Q: The target is a DUF1330 domain-containing protein from Roseovarius: MGARAPHTASQPHQRLKKEVSMSTVMLSQITVKDPEKFQDYLGKSKSVAGRYGAELLYAGQVQDVLHGTPVAHRMIVMVRFPDRAALRGWFDDPEYKAIVPLREAASDQVLVAYSDAS

The starting binder is a nanobody: QVQLQESGGGLVQAGGSLRLSCAASGRTLGIFGAGWFRQAPGKEREFVAAIFILINYTKYVDSVKGRFTISRDNSKNTVYLEMNSLKPEDTAVYYCGAGNDPAAPLEGPDYFDYWGQGTQVTVSS

Co-folded model of the target and the binder:
């Protein structure tokens, strides 16, 4: 813990309140190719992600395109992780890597990590 | 907490039709599956039909294929079972389930975390 880090104007030694933060979100945009394999993938992926504190925020399909170019994938899944390290830990976990062939057989996905603007 | 309420059961003659409804209330975020099970007196609860809500993927027990249709209202809070060409062997209490247990198959009872109280369907010959 260097003295340089505590010199920021914000509260370097203060932690945010204990309430849940939305600071790291993973968005999956998904086209399902094989429904049974996709259900299997979801179960296995959720089991691994749970060890990293993952929480489902939303899942849904395109209802209407309100403006602009239609999205390529019609389904989204949004998951919050406690922080970026947890999300990377999940994605790089050997158990998750082992189910990647199932993910690819079941679906075409784009997985993107987002951080809040703070 | 999700609460499920079935309706639409009753007495019908063989060859007849019924439409069961399952209305969900409460916090439904994270529920990706809904389904119908039935239980005749003295028997174990058996799978009838289920839907993977996100993509409207459906599964049925063989004995009801072509006769029963599971569907979902676009409002996302109601699931239906259209039952046609009913037979006396379809007589049972029908239970609606909802959930998303990743360790269980969609057609299995352990997939579902929430259950309704059941509605009686009686098919007379």
């Amino acid at each position: 813990m260097g003295a340089r880090a505590p010199h920021t104007a914000s509260q370097p030694h203060q932690r945010l309140k204990k309430e849940v933060s939305m600071s790291t979100v993973m968005l999956s945009q998904i086209t399902v190719k094989d429904p049974e394999k996709f259900q299997d993938y979801l179960g296995k992926s959720k089991s691994v992600a749970g060890r990293y504190g993952a929480e489902l925020l939303y899942a849904g399909q395109v209802q209407d395109v309100l403006h602009g170019t239609p999205v390529a994938h019609r389904m989204i899944v949004m998951v919050r992780f406690p922080d970026r390290a947890a999300l990377r830990g999940w994605f790089d976990d050997p158990e998750y890597k082992a189910i990647v062939p199932l993910r690819e057989a079941a679906s075409d996905q784009v997985l993107v990590a987002y951080s809040d603007a703070s | 907490q999700v609460q499920l309420q079935e309706s639409g059961g009753g007495l019908v003659q063989a060859g007849g039709s019924l439409r069961l409804s399952c209305a969900a209330s409460g916090r439904t975020l994270g529920i990706f599956g809904a389904g119908w099970f039935r239980q005749a007196p003295g028997k174990e609860r058996e799978f009838v039909a289920a839907i993977f809500i996100l993509i409207n993927y459906t599964k049925y027990v063989d004995s009801v294929k072509g006769r029963f249709t599971i569907s979902r209202d676009n409002s996302k809070n109601t699931v239906y079972l259209e039952m046609n060409s009913l037979k006396p062997e379809d007589t049972a209490v029908y239970y609606c389930g909802a959930g998303n247990d990743p360790a269980a198959p969609l057609e299995g009872p352990d997939y579902f975390d929430y259950w309704g109280q059941g509605t009686q369907v009686t098919v007379s010959s």

How does it sit on the target?

A: With each chain numbered sequentially, the binder's F52, I55 and Y57 in CDR2, and P102 and L106 in CDR3, lie along the target's helical stretch from P35 to K46. Binder F32 and L54 rest on the target's strands. The structures and outcomes here all come from computation, not measurement.

Q: The first round replaces N with G at position 100. Real talk, is that bad news for binding?

A: Yes, predicted binding suffers. Binder N100 makes a backbone hydrogen bond with target K46, and the variant has no reliable placement. Glycine keeps the backbone atoms, so added loop flexibility may be the trouble.

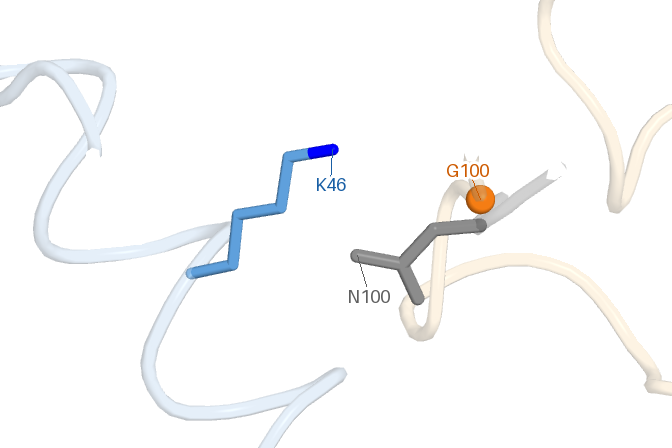
N to G at position 100 beside target K46, with the old side chain gray, the new orange and target residues blue. These views use one predicted model apiece and draw its polar contacts as dashes; only those that persist from model to model count as bonds in the text.

Q: Is binding gained or reduced with Y to Q at position 57 plus P to Q at position 102?

A: Reduced, in the prediction. Binder Y57 lies against target P35 and E36, and binder P102 against target G43 and K46. With flexible, polar side chains replacing both rings, no convincing complex emerges. Either replacement could be responsible.

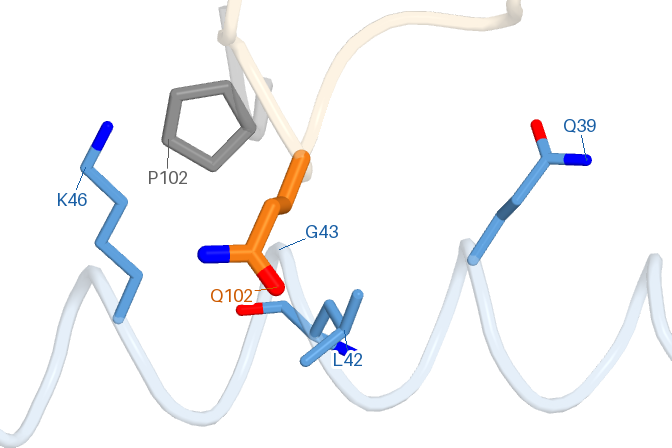
P to Q at position 102, overlaid on the earlier pose, with target Q39, L42, G43 and K46.

Q: Does L to F at position 29 hurt or help?

A: It hurts modelled binding. Binder L29 only grazes target L57, yet the variant's docking is uncertain. So faint a contact doesn't explain the loss.

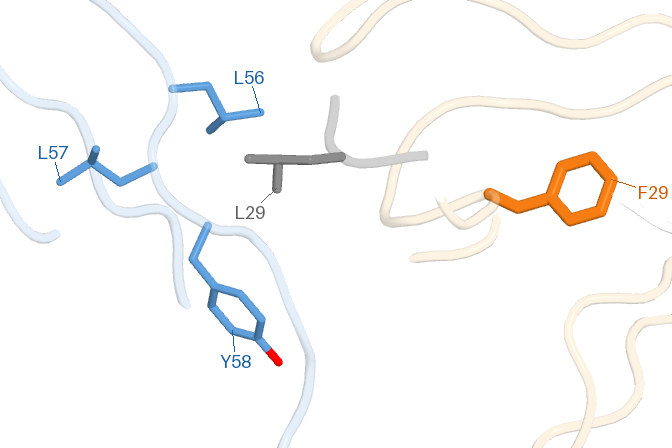
L to F at position 29, overlaid on the earlier pose, with target L56, L57 and Y58.

Q: Do L to I at position 54 and K to Y at position 59 undermine what the parent sequence, the best so far, does well?

A: Yes, they are predicted to undermine it. Binder L54 touches target A59 and M75 and has a backbone hydrogen bond to Q61, while binder K59 forms a salt bridge with target E36. The variant cannot be placed confidently. Either the altered branching or the missing charge could matter.

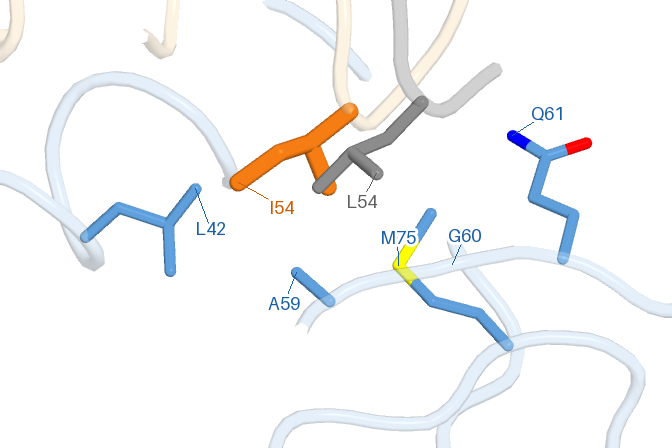
L to I at position 54, with target L42, A59, G60, Q61 and M75.

Q: Is binding lost with F to I at position 52?

A: Yes, computed binding declines. Binder F52 presses against target F38, Q39 and L42, and isoleucine yields no dependable pose. It is still hydrophobic, so the ring's size or flat shape probably counts.

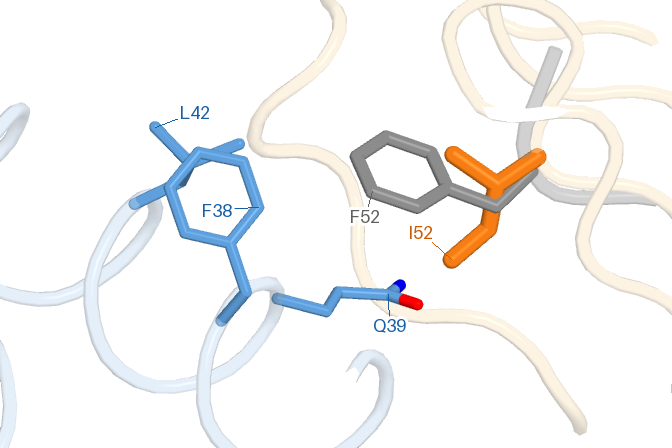
F to I at position 52, with target F38, Q39 and L42.

Q: Is P to D at position 102 bad news?

A: Yes, binding is expected to suffer. Binder P102 sits on target G43 and K46, but with aspartate the docking is unresolved, despite that nearby lysine. A charged group may be costly to bury here.

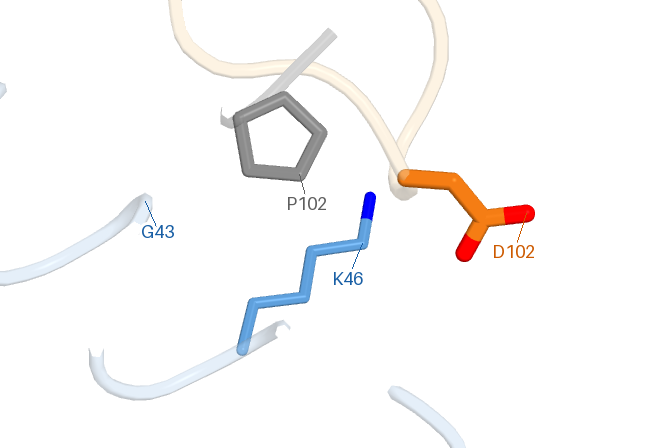
P to D at position 102, overlaid on the earlier pose, with target G43 and K46.

Q: Is binding gained or reduced with I to N at position 55?

A: Reduced, by prediction. Binder I55 touches target V32 and P35, and the variant finds no clear seat. A polar amide likely suits those nonpolar neighbours poorly.

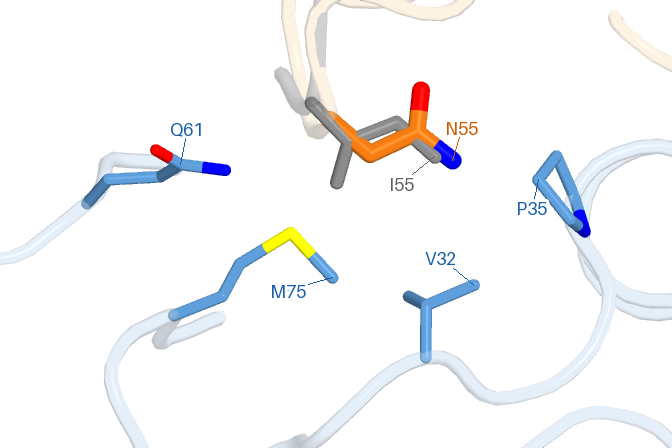
I to N at position 55, overlaid on the earlier pose, with target V32, P35, Q61 and M75.

Q: Say whether F to E at position 52 with K to L at position 59 hurts or helps.

A: The pair hurts predicted binding. The binder gives up its ring against target F38, Q39 and L42 and its salt bridge to E36, leaving no trustworthy pose. The acidic target E36 might also repel the new glutamate, but this round cannot separate the effects.

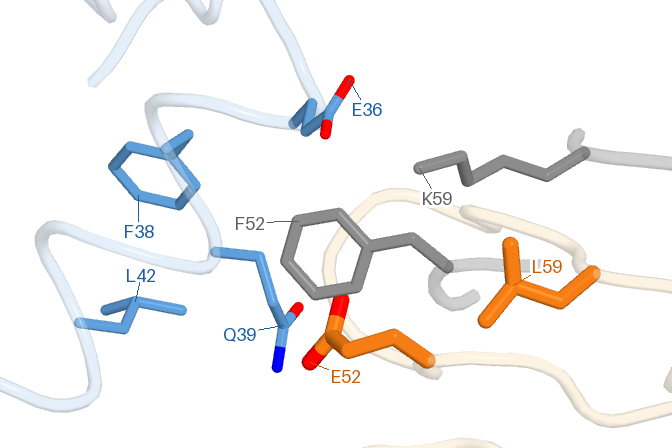
F to E at position 52 and K to L at position 59, with target E36, F38, Q39 and L42.

Q: Does I to T at position 55 undermine the parent sequence?

A: No, it keeps pace in the prediction. Binder T55 holds on to target V32 but lets go of P35. Unlike asparagine, threonine keeps isoleucine's branching and a methyl group, which may suffice. The starting design remains the parent sequence.

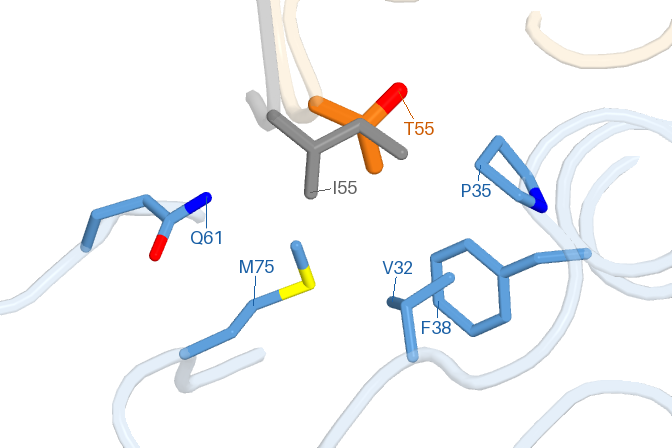
I to T at position 55, with target V32, P35, F38, Q61 and M75.

Q: Is binding lost with Y to E at position 111?

A: No, predicted binding is gained, and E111 enters the parent sequence. Neither residue has a lasting contact with the target, though binder D101 now leans on target K46. The benefit may come indirectly, through the shape of CDR3.

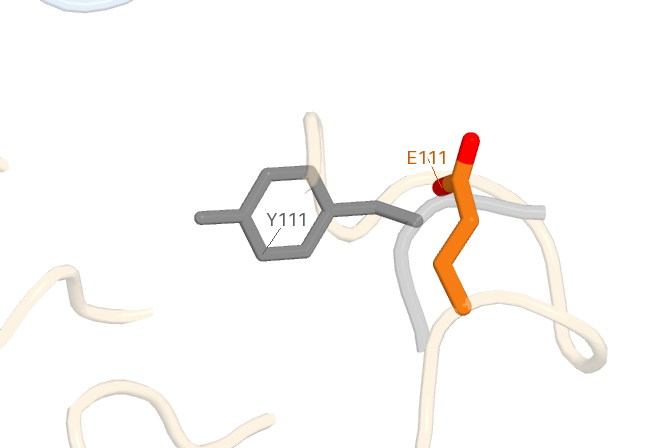
Y to E at position 111, with no target residue close enough to draw.

Q: Take F to W at position 32, F to E at position 52 and I to T at position 53. Bad news?

A: Yes, modelled binding suffers. In this parent sequence, F32 covers target L56 and A59, F52 meets target Q39, and I53 has no stable partner on the target. The variant has no credible placement. Losing F52 again is suspect, but its share is unknown.

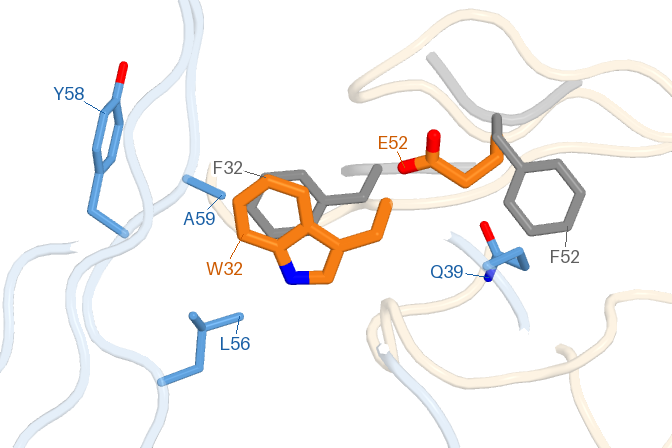
F to W at position 32 and F to E at position 52, with target Q39, L56, Y58 and A59.

Q: Is binding gained or reduced with I to F at position 55?

A: Gained, as computed, and F55 is carried forward. In the parent sequence, I55 touches target P35, F38 and M75. Phenylalanine keeps P35 and F38 and trades M75 for Q39 and L42, while binder Y57 also reaches target Q39. The larger nonpolar side chain seems to cover the helix better.

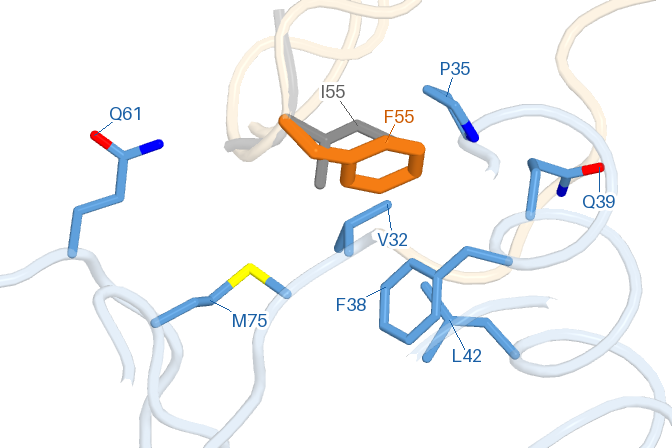
I to F at position 55, with target V32, P35, F38, Q39, L42, Q61 and M75.

Q: Does F to Y at position 112 hurt or help?

A: Neither, in the prediction, so the parent sequence stands. Neither ring engages the target steadily. Binder F55 picks up target V32, without evident benefit.

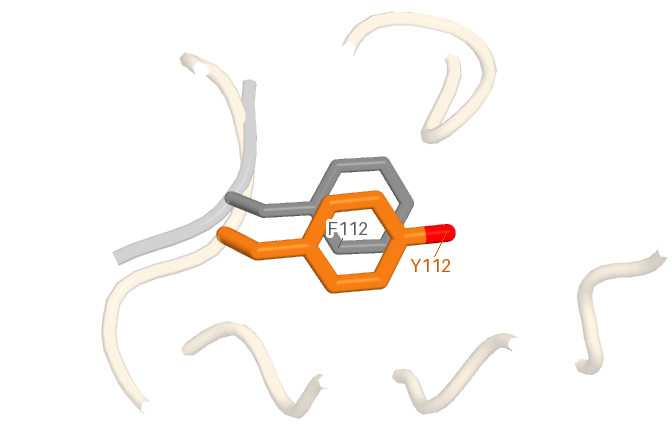
F to Y at position 112, with no target residue close enough to draw.

Q: Does L to V at position 54 undermine what the parent sequence does well?

A: Yes, it undermines predicted binding. Binder L54 rests on target A59, G60 and M75. Valine keeps the backbone hydrogen bond to target Q61 but loses A59, and may be too short to fit snugly against the strands.

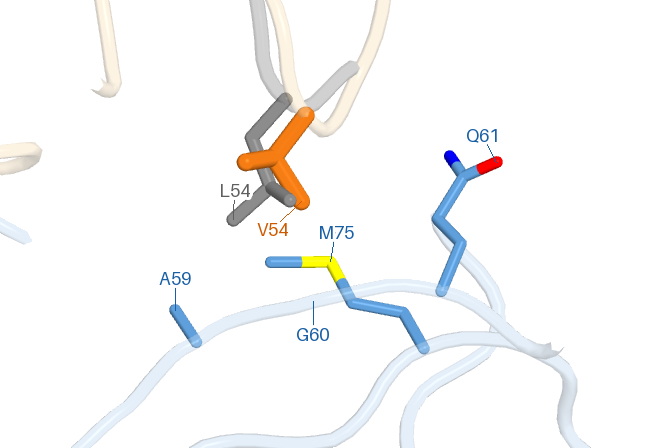
L to V at position 54, with target A59, G60, Q61 and M75.

Q: Is binding lost when L to V at position 54 comes with P to S at position 105?

A: Yes, computed binding declines. Binder position 105 only brushes target Q39 either way. V54 keeps all of leucine's partners this time, and binder L29 and F55 gain target Y58 and M75, respectively. The contacts don't explain this decline, which suggests that losing target A59 is not valine's whole problem.

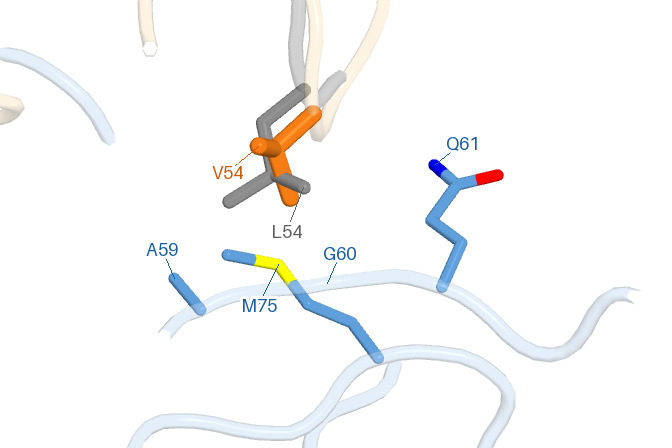
L to V at position 54 in the paired variant, with target A59, G60, Q61 and M75.

Q: What about P to F at position 102, A to F at position 103 and P to E at position 109? Is that bad news?

A: No, good news: predicted binding rises, and all three join the parent sequence. Binder P102 by now touches only target L56, whereas F102 reaches L42, L56, A59 and V77. Binder F103 keeps alanine's contacts with target L42 and K46 and adds L56. Position 109 makes no steady contact before or after.

The backbone hydrogen bonds from binder positions 103 and 104 to target Q39 disappear. Burying nonpolar surface between helix and strands plausibly outweighs that, though no replacement can be credited alone.

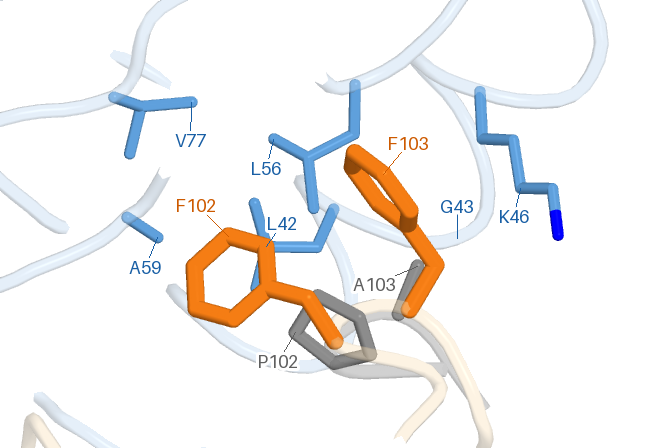
P to F at position 102 and A to F at position 103, with target L42, G43, K46, L56, A59 and V77.

Q: Is binding gained or reduced with G to S at position 30?

A: Neither; modelled binding is about the same. This CDR1 position has no persistent target contact with either residue, and the parent sequence keeps glycine.

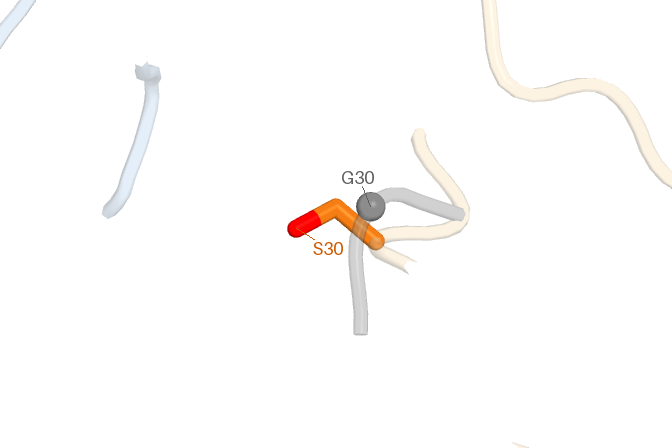
G to S at position 30, with no target residue close enough to draw.

Q: Say whether G to S at position 99 with F to Y at position 112 hurts or helps.

A: The pair helps predicted binding, and both are kept. Neither position holds the target directly, but binder A104 regains its backbone hydrogen bond to target Q39. Since Y112 alone is neutral in an earlier parent sequence, serine may be steadying the loop, by itself or together with tyrosine.

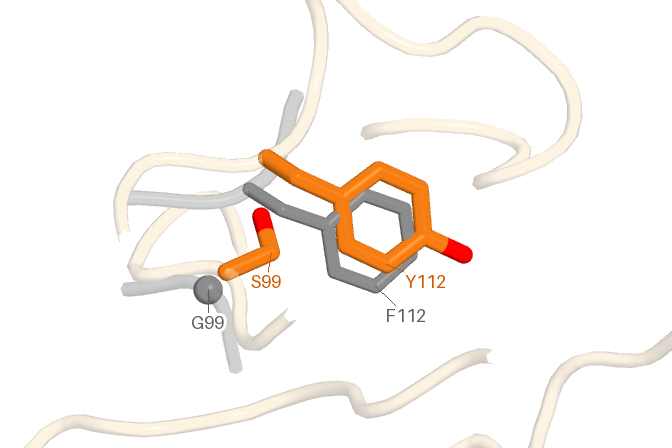
G to S at position 99 and F to Y at position 112, with no target residue close enough to draw.

Q: Which design comes out best overall?

A: The one carrying F55, S99, F102, F103, E109, E111 and Y112. It is predicted to bind far better than the start, with a confidently modelled interface. Its sequence is: QVQLQESGGGLVQAGGSLRLSCAASGRTLGIFGAGWFRQAPGKEREFVAAIFILFNYTKYVDSVKGRFTISRDNSKNTVYLEMNSLKPEDTAVYYCGASNDFFAPLEGEDEYDYWGQGTQVTVSS

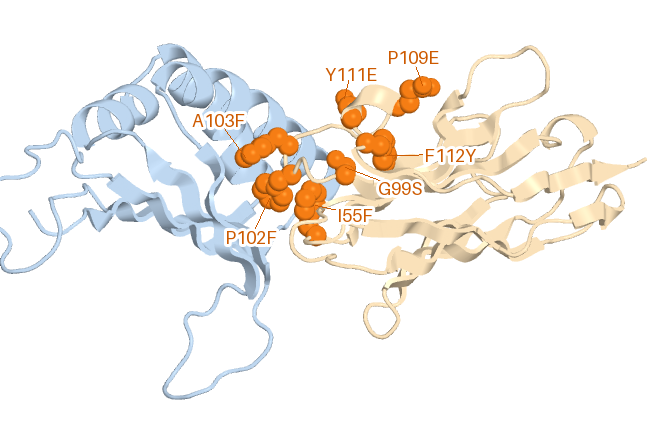
The whole final complex, target pale blue and binder pale orange, with side chains that differ from the start as orange spheres.

Q: What does this target want from a binder?

A: The predictions favor broad nonpolar coverage of its helix and strands. On the helical side, that means aromatic binder residues F52, F55 and Y57 around target P35, F38, Q39 and L42. On the strands, it means binder F32 over target L56 and A59, and leucine at binder position 54 against target A59, G60 and M75, with a backbone hydrogen bond to Q61.

In the favored CDR3, F102 and F103 together span target L42 and L56, D101 forms a salt bridge with target K46, and A104 has a backbone hydrogen bond to target Q39. Loop positions without direct contact, such as 111, can matter too.

In the binder, the predictions argue against giving up the ring at position 52, shortening leucine to valine at 54, and placing asparagine at 55, aspartate at 102, glycine at 100 or phenylalanine at 29.